# Designing a helical binder for the Rorf148 protein

The helical site on the Rorf148 protein poses a mixed chemical problem. It is rich in lysine and arginine, whose charged tips need water or polar partners, yet among them lie methionines, a leucine and a tyrosine that offer nonpolar surface. A binder has to accommodate both kinds of chemistry at close quarters.

Target sequence: MMSKQDRINRRRRNIMKDAHRIAKLIVSNVGDYMVAMKLALKTVYAYKAMRKEVSSRGNAVEMHTLPLLDGYARQQFEPEFVAGIPAWAIKKDFMSSSAQDILYFTIDTKVVKETEKAVEIEFATKNPKEHGYVDHHHTWVAKSIMAA

Starting binder sequence: DISEGEYKRRMKRLDQMFTPLLREYMRLAAIGPKAHEARLNEIDGEWNVIAVAELRLRQAYQEQLRRQQ

Structure prediction before any mutation:
């Protein structure tokens, strides 16, 4: 049987392991690992606090998996723009899974075609939770909605 | 009920309490977490308090916005 001190230490270490997993998933969007760790820790503690508030339904929602914690991290850190294109336009132009990859895992962008009023933008994404391959996404964006 | 500005100020103050504890935690963990278990556990407890305060503030403000709609 574990001592009280051993249980406290194990819980702390598990929180830190979860926070590091989340931080590694978001660090490319944040650009600073300590900022990523702060957001990750806040996400883990918020999740545990929400479980306490619904303690009568302790197993009603399984929110211990990394994908659920990743969802909380993404909600805390969605960019307003990618390559000058607003997030709402990305969400409008792509299916949900592609939009999430573009918002959180874009590693490169380029203009592949251009007209007087619009550009076709290519996003290269590398989602670390999948197979790690680079995916490519294309859309036409009006120049009028792009950040200057 | 509070203004958006007051909400943001309170959230910022909670963030300012959280951030130095993270720097200290990471420094102590790099030195040797077993040698500093008591302090690391104190920081964990303070983070939990701050995180609960943030959650409650966020929930209260979101409910306020819903009532004002």
């Amino acid at each position: 049987m574990m001592s009280k001190q051993d249980r406290i230490n194990r819980r702390r270490r598990n929180i830190m392991k979860d926070a590091h997993r989340i931080a590694k998933l978001i660090v490319s969007n944040v650009g600073d690992y300590m900022v990523a760790m702060k957001l990750a820790l806040k996400t883990v503690y918020a999740y545990k606090a929400m479980r306490k508030e619904v303690s009568s339904r302790g197993n009603a929602v399984e929110m211990h998996t990394l994908p659920l914690l990743d969802g909380y991290a993404r909600q805390q850190f969605e960019p307003e723009f990618v390559a000058g294109i607003p997030a709402w336009a990305i969400k409008k132009d792509f299916m949900s899974s592609s939009a999430q990859d573009i918002l959180y895992f874009t590693i490169d962008t380029k203009v592949v075609k251009e007209t007087e009023k619009a550009v076709e933008i290519e996003f290269a994404t590398k989602n670390p939770k999948e197979h790690g391959y680079v995916d490519h996404h294309h859309t036409w964006v009006a120049k009028s909605i792009m950040a200057a | 009920d509070i203004s958006e500005g007051e909400y943001k100020r309170r959230m910022k103050r909670l963030d300012q309490m959280f951030t130095p504890l993270l720097r200290e935690y990471m420094r102590l963990a790099a030195i040797g977490p077993k040698a500093h278990e008591a302090r690391l556990n104190e920081i964990d407890g303070e983070w939990n308090v701050i995180a609960v305060a943030e959650l409650r503030l966020r929930q209260a403000y979101q409910e306020q916005l819903r009532r004002q709609q």

Every structure and binding effect described here was predicted by computer, not measured. The 69-residue minibinder met the target with two helices. Each variant was made by editing the running best, initially the starting design, and was compared with it.

## The middle of helix 1

The first variant carried Leu22Gln. Leu22 lay against the target's Met34, Met37 and Lys38. With this edit, the binder was predicted to bind far less avidly than the running best. No reliable bound arrangement emerged, so there were no new contacts to inspect. Glutamine is close to leucine in size, but its polar amide probably paid a price for leaving water to sit between methionines.

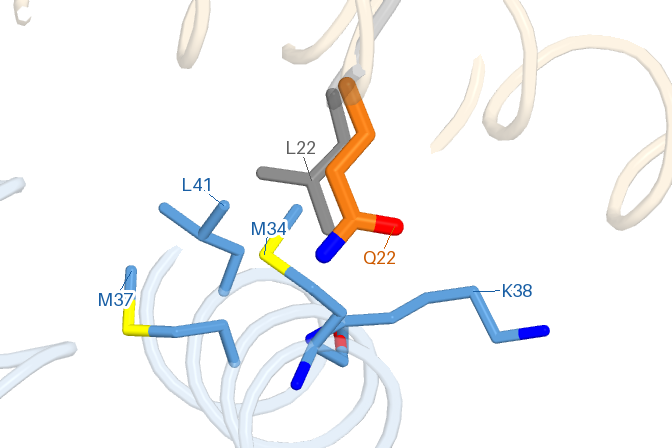
Leu22Gln overlaid on the earlier pose beside the target's Met34, Met37, Lys38 and Leu41, with the old side chain gray, the new one orange and target residues blue. Here and below, any dashes link polar atoms that lie close in one sampled model; a bond that most other predictions lack is treated as absent in the text.

One turn away, Phe18Asp replaced a ring that rested on the target's Lys38, Leu41 and Lys42. Computed affinity went down sharply, and the complex could not be modelled with confidence. An acid might seem a natural partner for two lysines, but lysine also has a long hydrocarbon stem. The ring had probably covered those stems and the leucine, which a short carboxylate could not do.

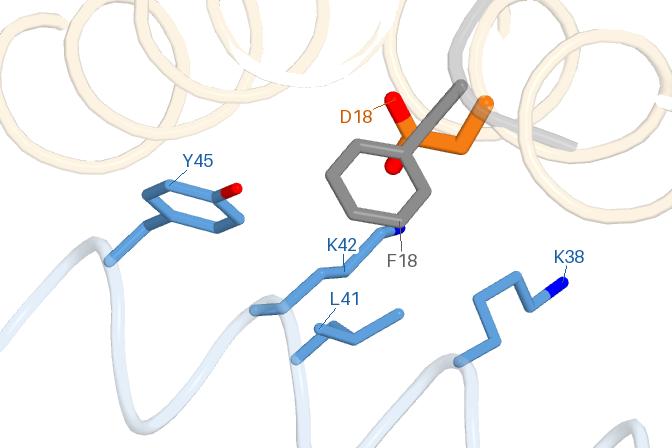
Phe18Asp overlaid on the earlier pose, with the target's Lys38, Leu41, Lys42 and Tyr45.

## Along helix 2 and across to helix 1

Arg56Lys changed a helix 2 residue that only grazed the target's Glu53. Predicted binding held steady, and the running best was retained. The lysine formed a salt bridge with that glutamate, but ion pairs at an exposed rim often earn little, because water already serves both charges well.

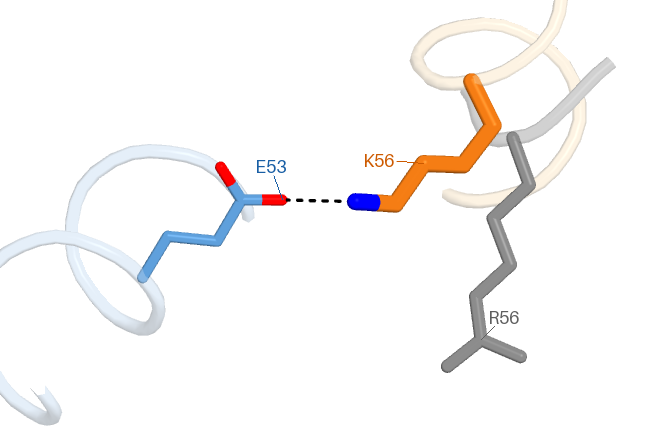
Arg56Lys beside the target's Glu53.

Phe18Met/Asp44Asn altered both helices. Besides the Phe18 contacts, it involved Asp44, which leaned on the target's Arg12 and hydrogen-bonded to its Tyr45. The prediction was a heavy loss for binding, with no dependable pose. Methionine lacks the flat face of a ring and asparagine lacks the charge of an acid, so either edit could have been responsible.

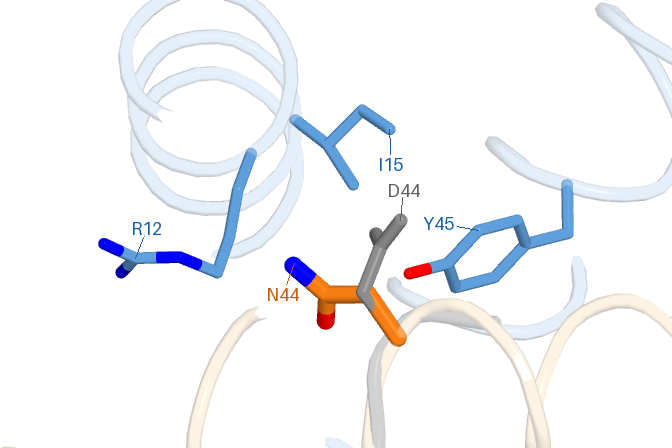
Asp44Asn overlaid on the earlier pose, with the target's Arg12, Ile15 and Tyr45.

In Met26Arg/Glu37Gly, the original methionine touched the target's Met34, and the glutamate hydrogen-bonded to its Asn9. The calculation placed this variant far below the running best and left its placement uncertain. Arginine brought positive charge toward an already basic surface, while glycine removed a hydrogen-bonding group and may have loosened helix 2. The two effects could not be separated.

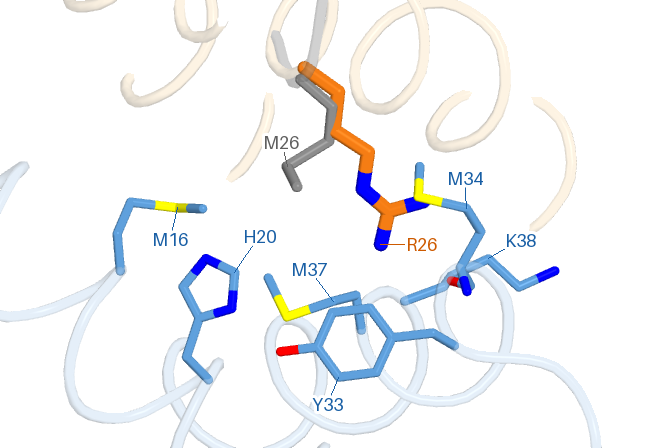
Met26Arg overlaid on the earlier pose, near the target's Met16, His20, Met34 and Met37.

Phe18Leu/Asp44Ala returned to the ring on the target's Lys38, Leu41 and Lys42 and the acid by its Arg12 and Tyr45. This binder was expected to bind much less avidly, and it had no convincing docked model. Leucine kept position 18 nonpolar but smaller, and alanine could not accept the tyrosine's hydrogen bond. Again, neither edit could be blamed individually.

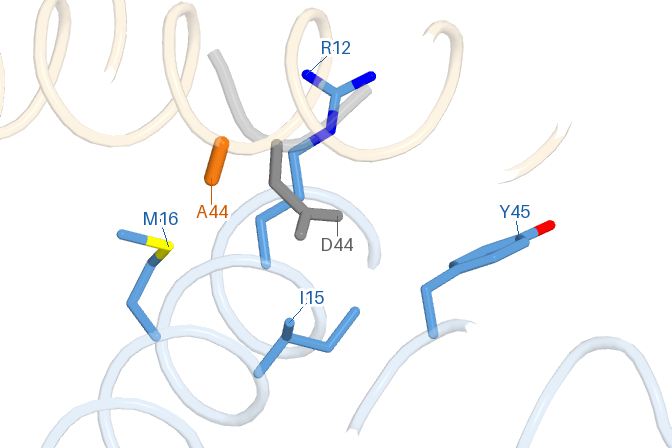
Asp44Ala with the target's Arg12, Ile15, Met16 and Tyr45.

Asn48His exchanged an amide lying against the target's Tyr45 for a small ring. Modelled affinity stayed about the same, so the edit was not kept. Histidine maintained the tyrosine contact, the pose shifted, and the binder's Leu55 gained a contact with the target's Ala46. Position 48 apparently had room for a different polar side chain.

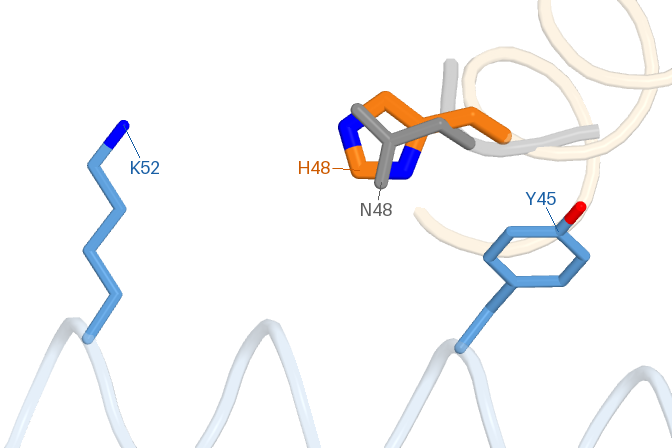
Asn48His with the target's Tyr45 and Lys52.

## The far end of helix 2

Glu54Arg/Leu55Ala edited two neighbors. Glu54 formed a salt bridge with the target's Lys42, and Leu55 sat on its Ala49 and Met50. Predicted binding deteriorated severely, leaving no trustworthy complex. Charge reversal probably turned attraction into repulsion, although the shortened side chain at 55 could also have contributed.

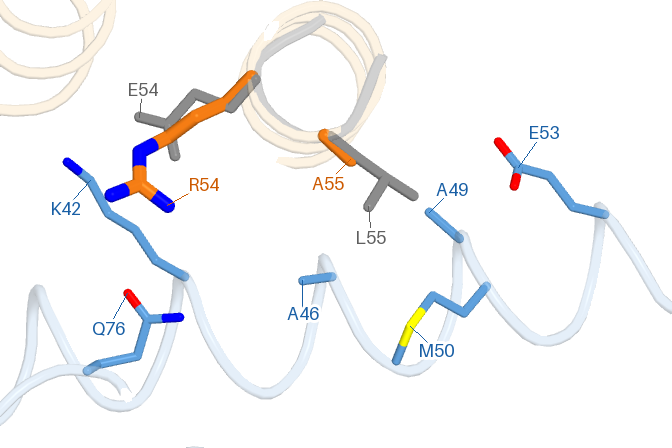
Glu54Arg/Leu55Ala overlaid on the earlier pose, with the target's Lys42, Ala46, Ala49 and Met50.

Glu54Trp changed only the partner of the target's Lys42. It came out as a large computed loss for binding, without a credible pose. An edit at 54 was therefore sufficient by itself. Tryptophan can lie against lysine, but here it seemingly could not replace the negative charge, and its bulk may have been awkward too.

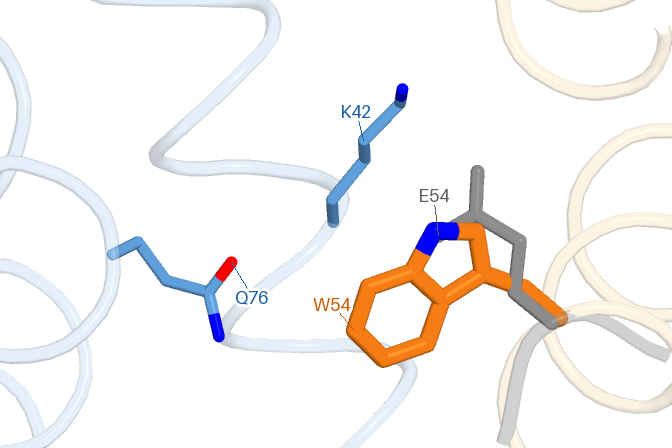
Glu54Trp overlaid on the earlier pose, with the target's Lys42 and Gln76.

## The helix 1 face and its surroundings

Leu22Glu/Gln59Asn combined an edit at the leucine on the target's Met34, Met37 and Lys38 with one at a glutamine that scarcely reached its Glu53. The prediction put this variant well below the running best, with its binding mode unresolved. Given the earlier glutamine result at 22, a charge among the methionines was the likelier cause, though this pair alone could not establish that.

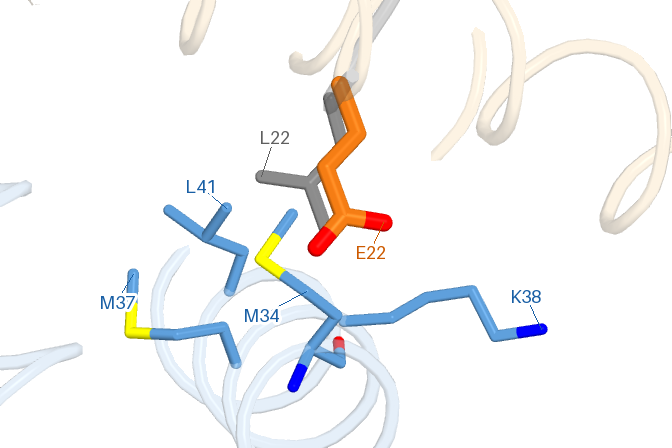
Leu22Glu from the double variant, overlaid on the earlier pose, with the target's Met34, Met37, Lys38 and Leu41.

Tyr25Leu replaced a residue that hydrogen-bonded to the target's Arg12 and lay against both that arginine and Met16. The edited binder was modelled as binding far less avidly, and no firm pose was found. Tyrosine offers a broad ring and a polar hydroxyl together. Leucine supplied neither, which suggested that nonpolar character alone was insufficient here.

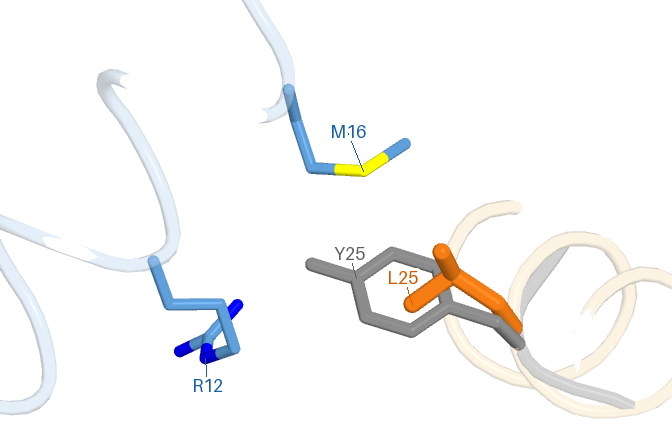
Tyr25Leu overlaid on the earlier pose, with the target's Arg12 and Met16.

## The two ends of helix 2 and the target's lysine patch

Glu54Lys/Leu55Val revisited the salt bridge to the target's Lys42 and the contact with its Ala49 and Met50. Predicted affinity fell steeply, and the docking was unreliable. Valine is shorter than leucine and less comfortable in a helix, but the simplest reading was the lost acid, common to all three variants at 54.

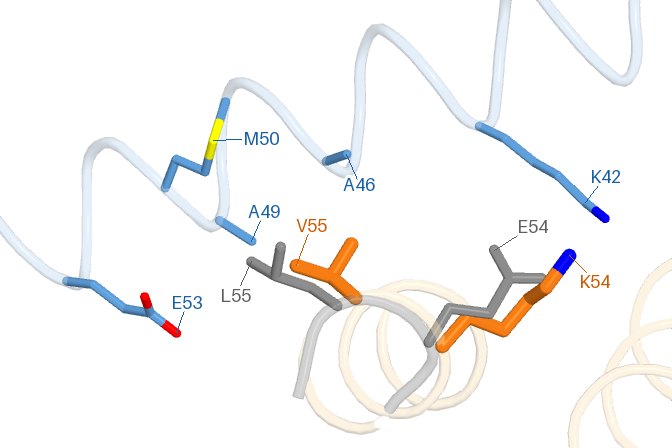
Glu54Lys/Leu55Val overlaid on the earlier pose, with the target's Lys42, Ala46, Ala49 and Met50.

Leu22Glu was also tried alone, at the position touching the target's Met34, Met37 and Lys38. Computed binding deteriorated greatly, again with no secure placement, so the edit at 59 had not been needed for the earlier loss. The nearby lysine evidently did not compensate. Glutamine and glutamate both pointed to a need for nonpolar contact at 22.

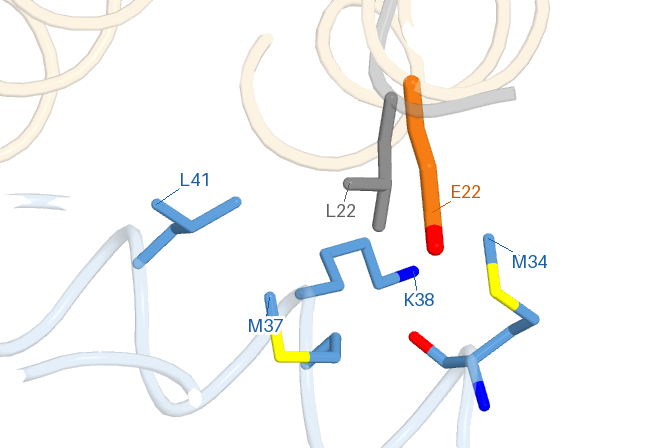
Leu22Glu alone, overlaid on the earlier pose, with the target's Met34, Met37, Lys38 and Leu41.

Glu37Lys reversed the charge of the residue hydrogen-bonded to the target's Asn9. The model treated this as a major loss for binding and could not settle on a complex. Lysine cannot accept a hydrogen bond as glutamate does, and the target's Arg12 nearby may have repelled it. Loss of this glutamate might also have explained the earlier variant containing Glu37Gly.

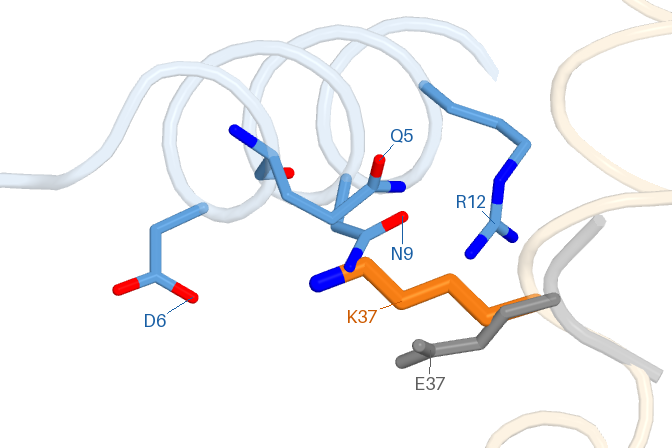
Glu37Lys overlaid on the earlier pose, with the target's Gln5, Asp6, Asn9 and Arg12.

In Asp15Arg/Leu40Phe, the original aspartate made salt bridges with the target's Lys38 and Lys42, while the leucine rested on its Arg12. The variant was computed to lie far below the running best and lacked a well-defined pose. An arginine facing two lysines was the obvious suspect, although crowding by the phenylalanine could not be excluded.

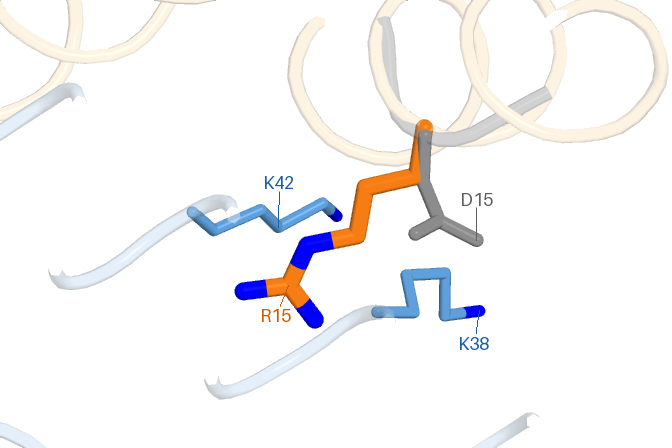
Asp15Arg overlaid on the earlier pose, with the target's Lys38 and Lys42.

Leu55His changed only the residue on the target's Ala49 and Met50. This binder was predicted to bind about as avidly as the running best, which remained the starting design. Histidine kept the methionine contact and gave up the alanine. That tolerance supported, without proving, the idea that position 54 had driven the losses when both neighbors were edited.

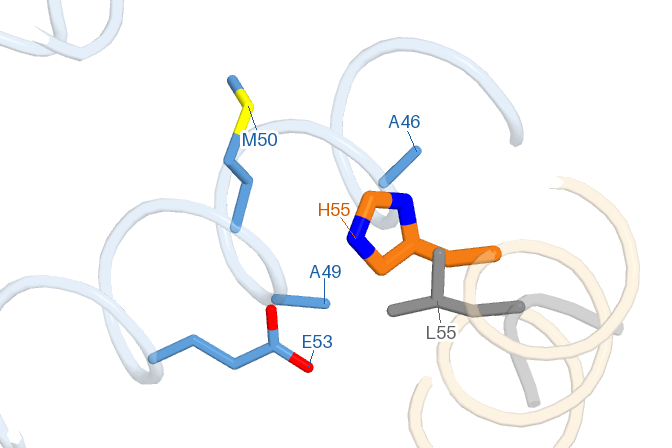
Leu55His with the target's Ala46, Ala49, Met50 and Glu53.

## Around the target's methionines and Tyr45

Met26Phe/Asn48Glu edited the residues touching the target's Met34 and Tyr45, respectively. Predicted affinity went up, and this variant became the running best. Phe26 reached the target's Met16, His20, Met34 and Met37, while Glu48 kept the tyrosine contact and added a salt bridge to the target's Arg11. Elsewhere, the binder's Asp44 gained a backbone hydrogen bond with the target's Tyr45, and Leu55 met the target's Ala46. Aromatic rings sit well against methionine, and an acid suits arginine, so either edit or both may have helped.

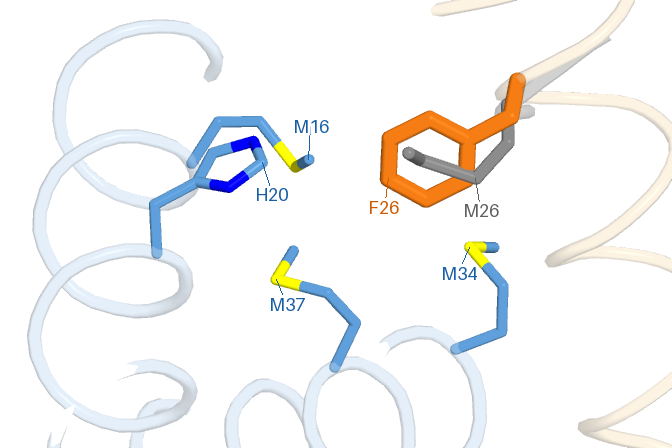
Met26Phe with the target's Met16, His20, Met34 and Met37.

On that background, Trp47Met replaced a large ring lying against the target's Met16, Leu41 and Tyr45. Modelled binding improved over the running best, and the edit was kept. Met47 retained the leucine and tyrosine contacts but not Met16. The binder's Phe18 traded the target's Leu41 for Tyr45, Ala51 gained the target's Lys42, and Phe26 lost the target's Met16. These exchanges did not clearly explain the gain, though a slimmer, flexible side chain may have let the helices settle more comfortably.

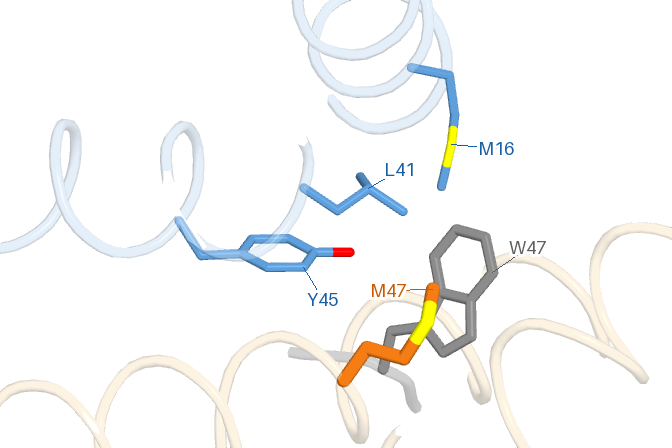
Trp47Met with the target's Met16, Leu41 and Tyr45.

## The whole interface

The best design overall carried Met26Phe/Trp47Met/Asn48Glu. It was predicted to bind far better than the starting design, and its interface was modelled with confidence.

Final binder sequence: DISEGEYKRRMKRLDQMFTPLLREYFRLAAIGPKAHEARLNEIDGEMEVIAVAELRLRQAYQEQLRRQQ

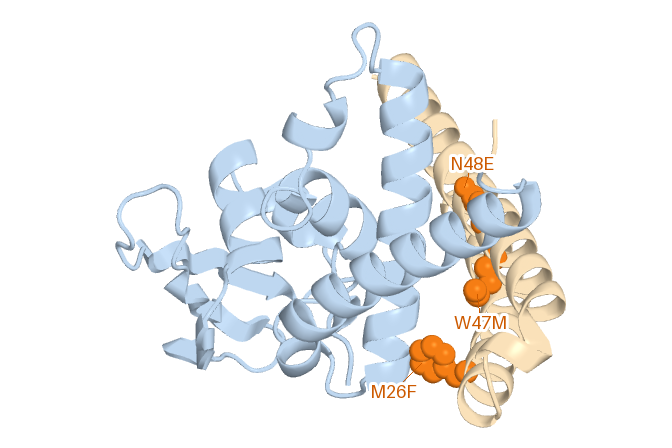
The final complex, with the target pale blue, the binder pale orange and the side chains that differ from the start as orange spheres.

The predictions favored a nonpolar center built on the binder's Phe18, Leu22 and Tyr25. Position 18 suited a ring across the target's lysine stems, position 22 a hydrophobic side chain against its methionines, and position 25 a ring with a hydroxyl for its Arg12. Phenylalanine at 26 extended this surface, though its benefit was seen only together with Glu48. At 47, methionine was preferred to the bulkier tryptophan.

Around that center, the predictions favored acids. Single edits supported the binder's Glu37 facing the target's Asn9, and Glu54 facing its Lys42. The binder's Asp15, by the target's two lysines, and Asp44 and Glu48, by its Arg11 and Tyr45, fitted the same pattern, though their evidence came from paired edits. Binder positions 48, 55 and 56 each tolerated a substitution with little predicted effect.

On these predictions, a binder for this site should avoid polar or charged groups at 22, a short acid at 18, loss of the tyrosine at 25, and positive charge in place of the acids that face the target's basic surface.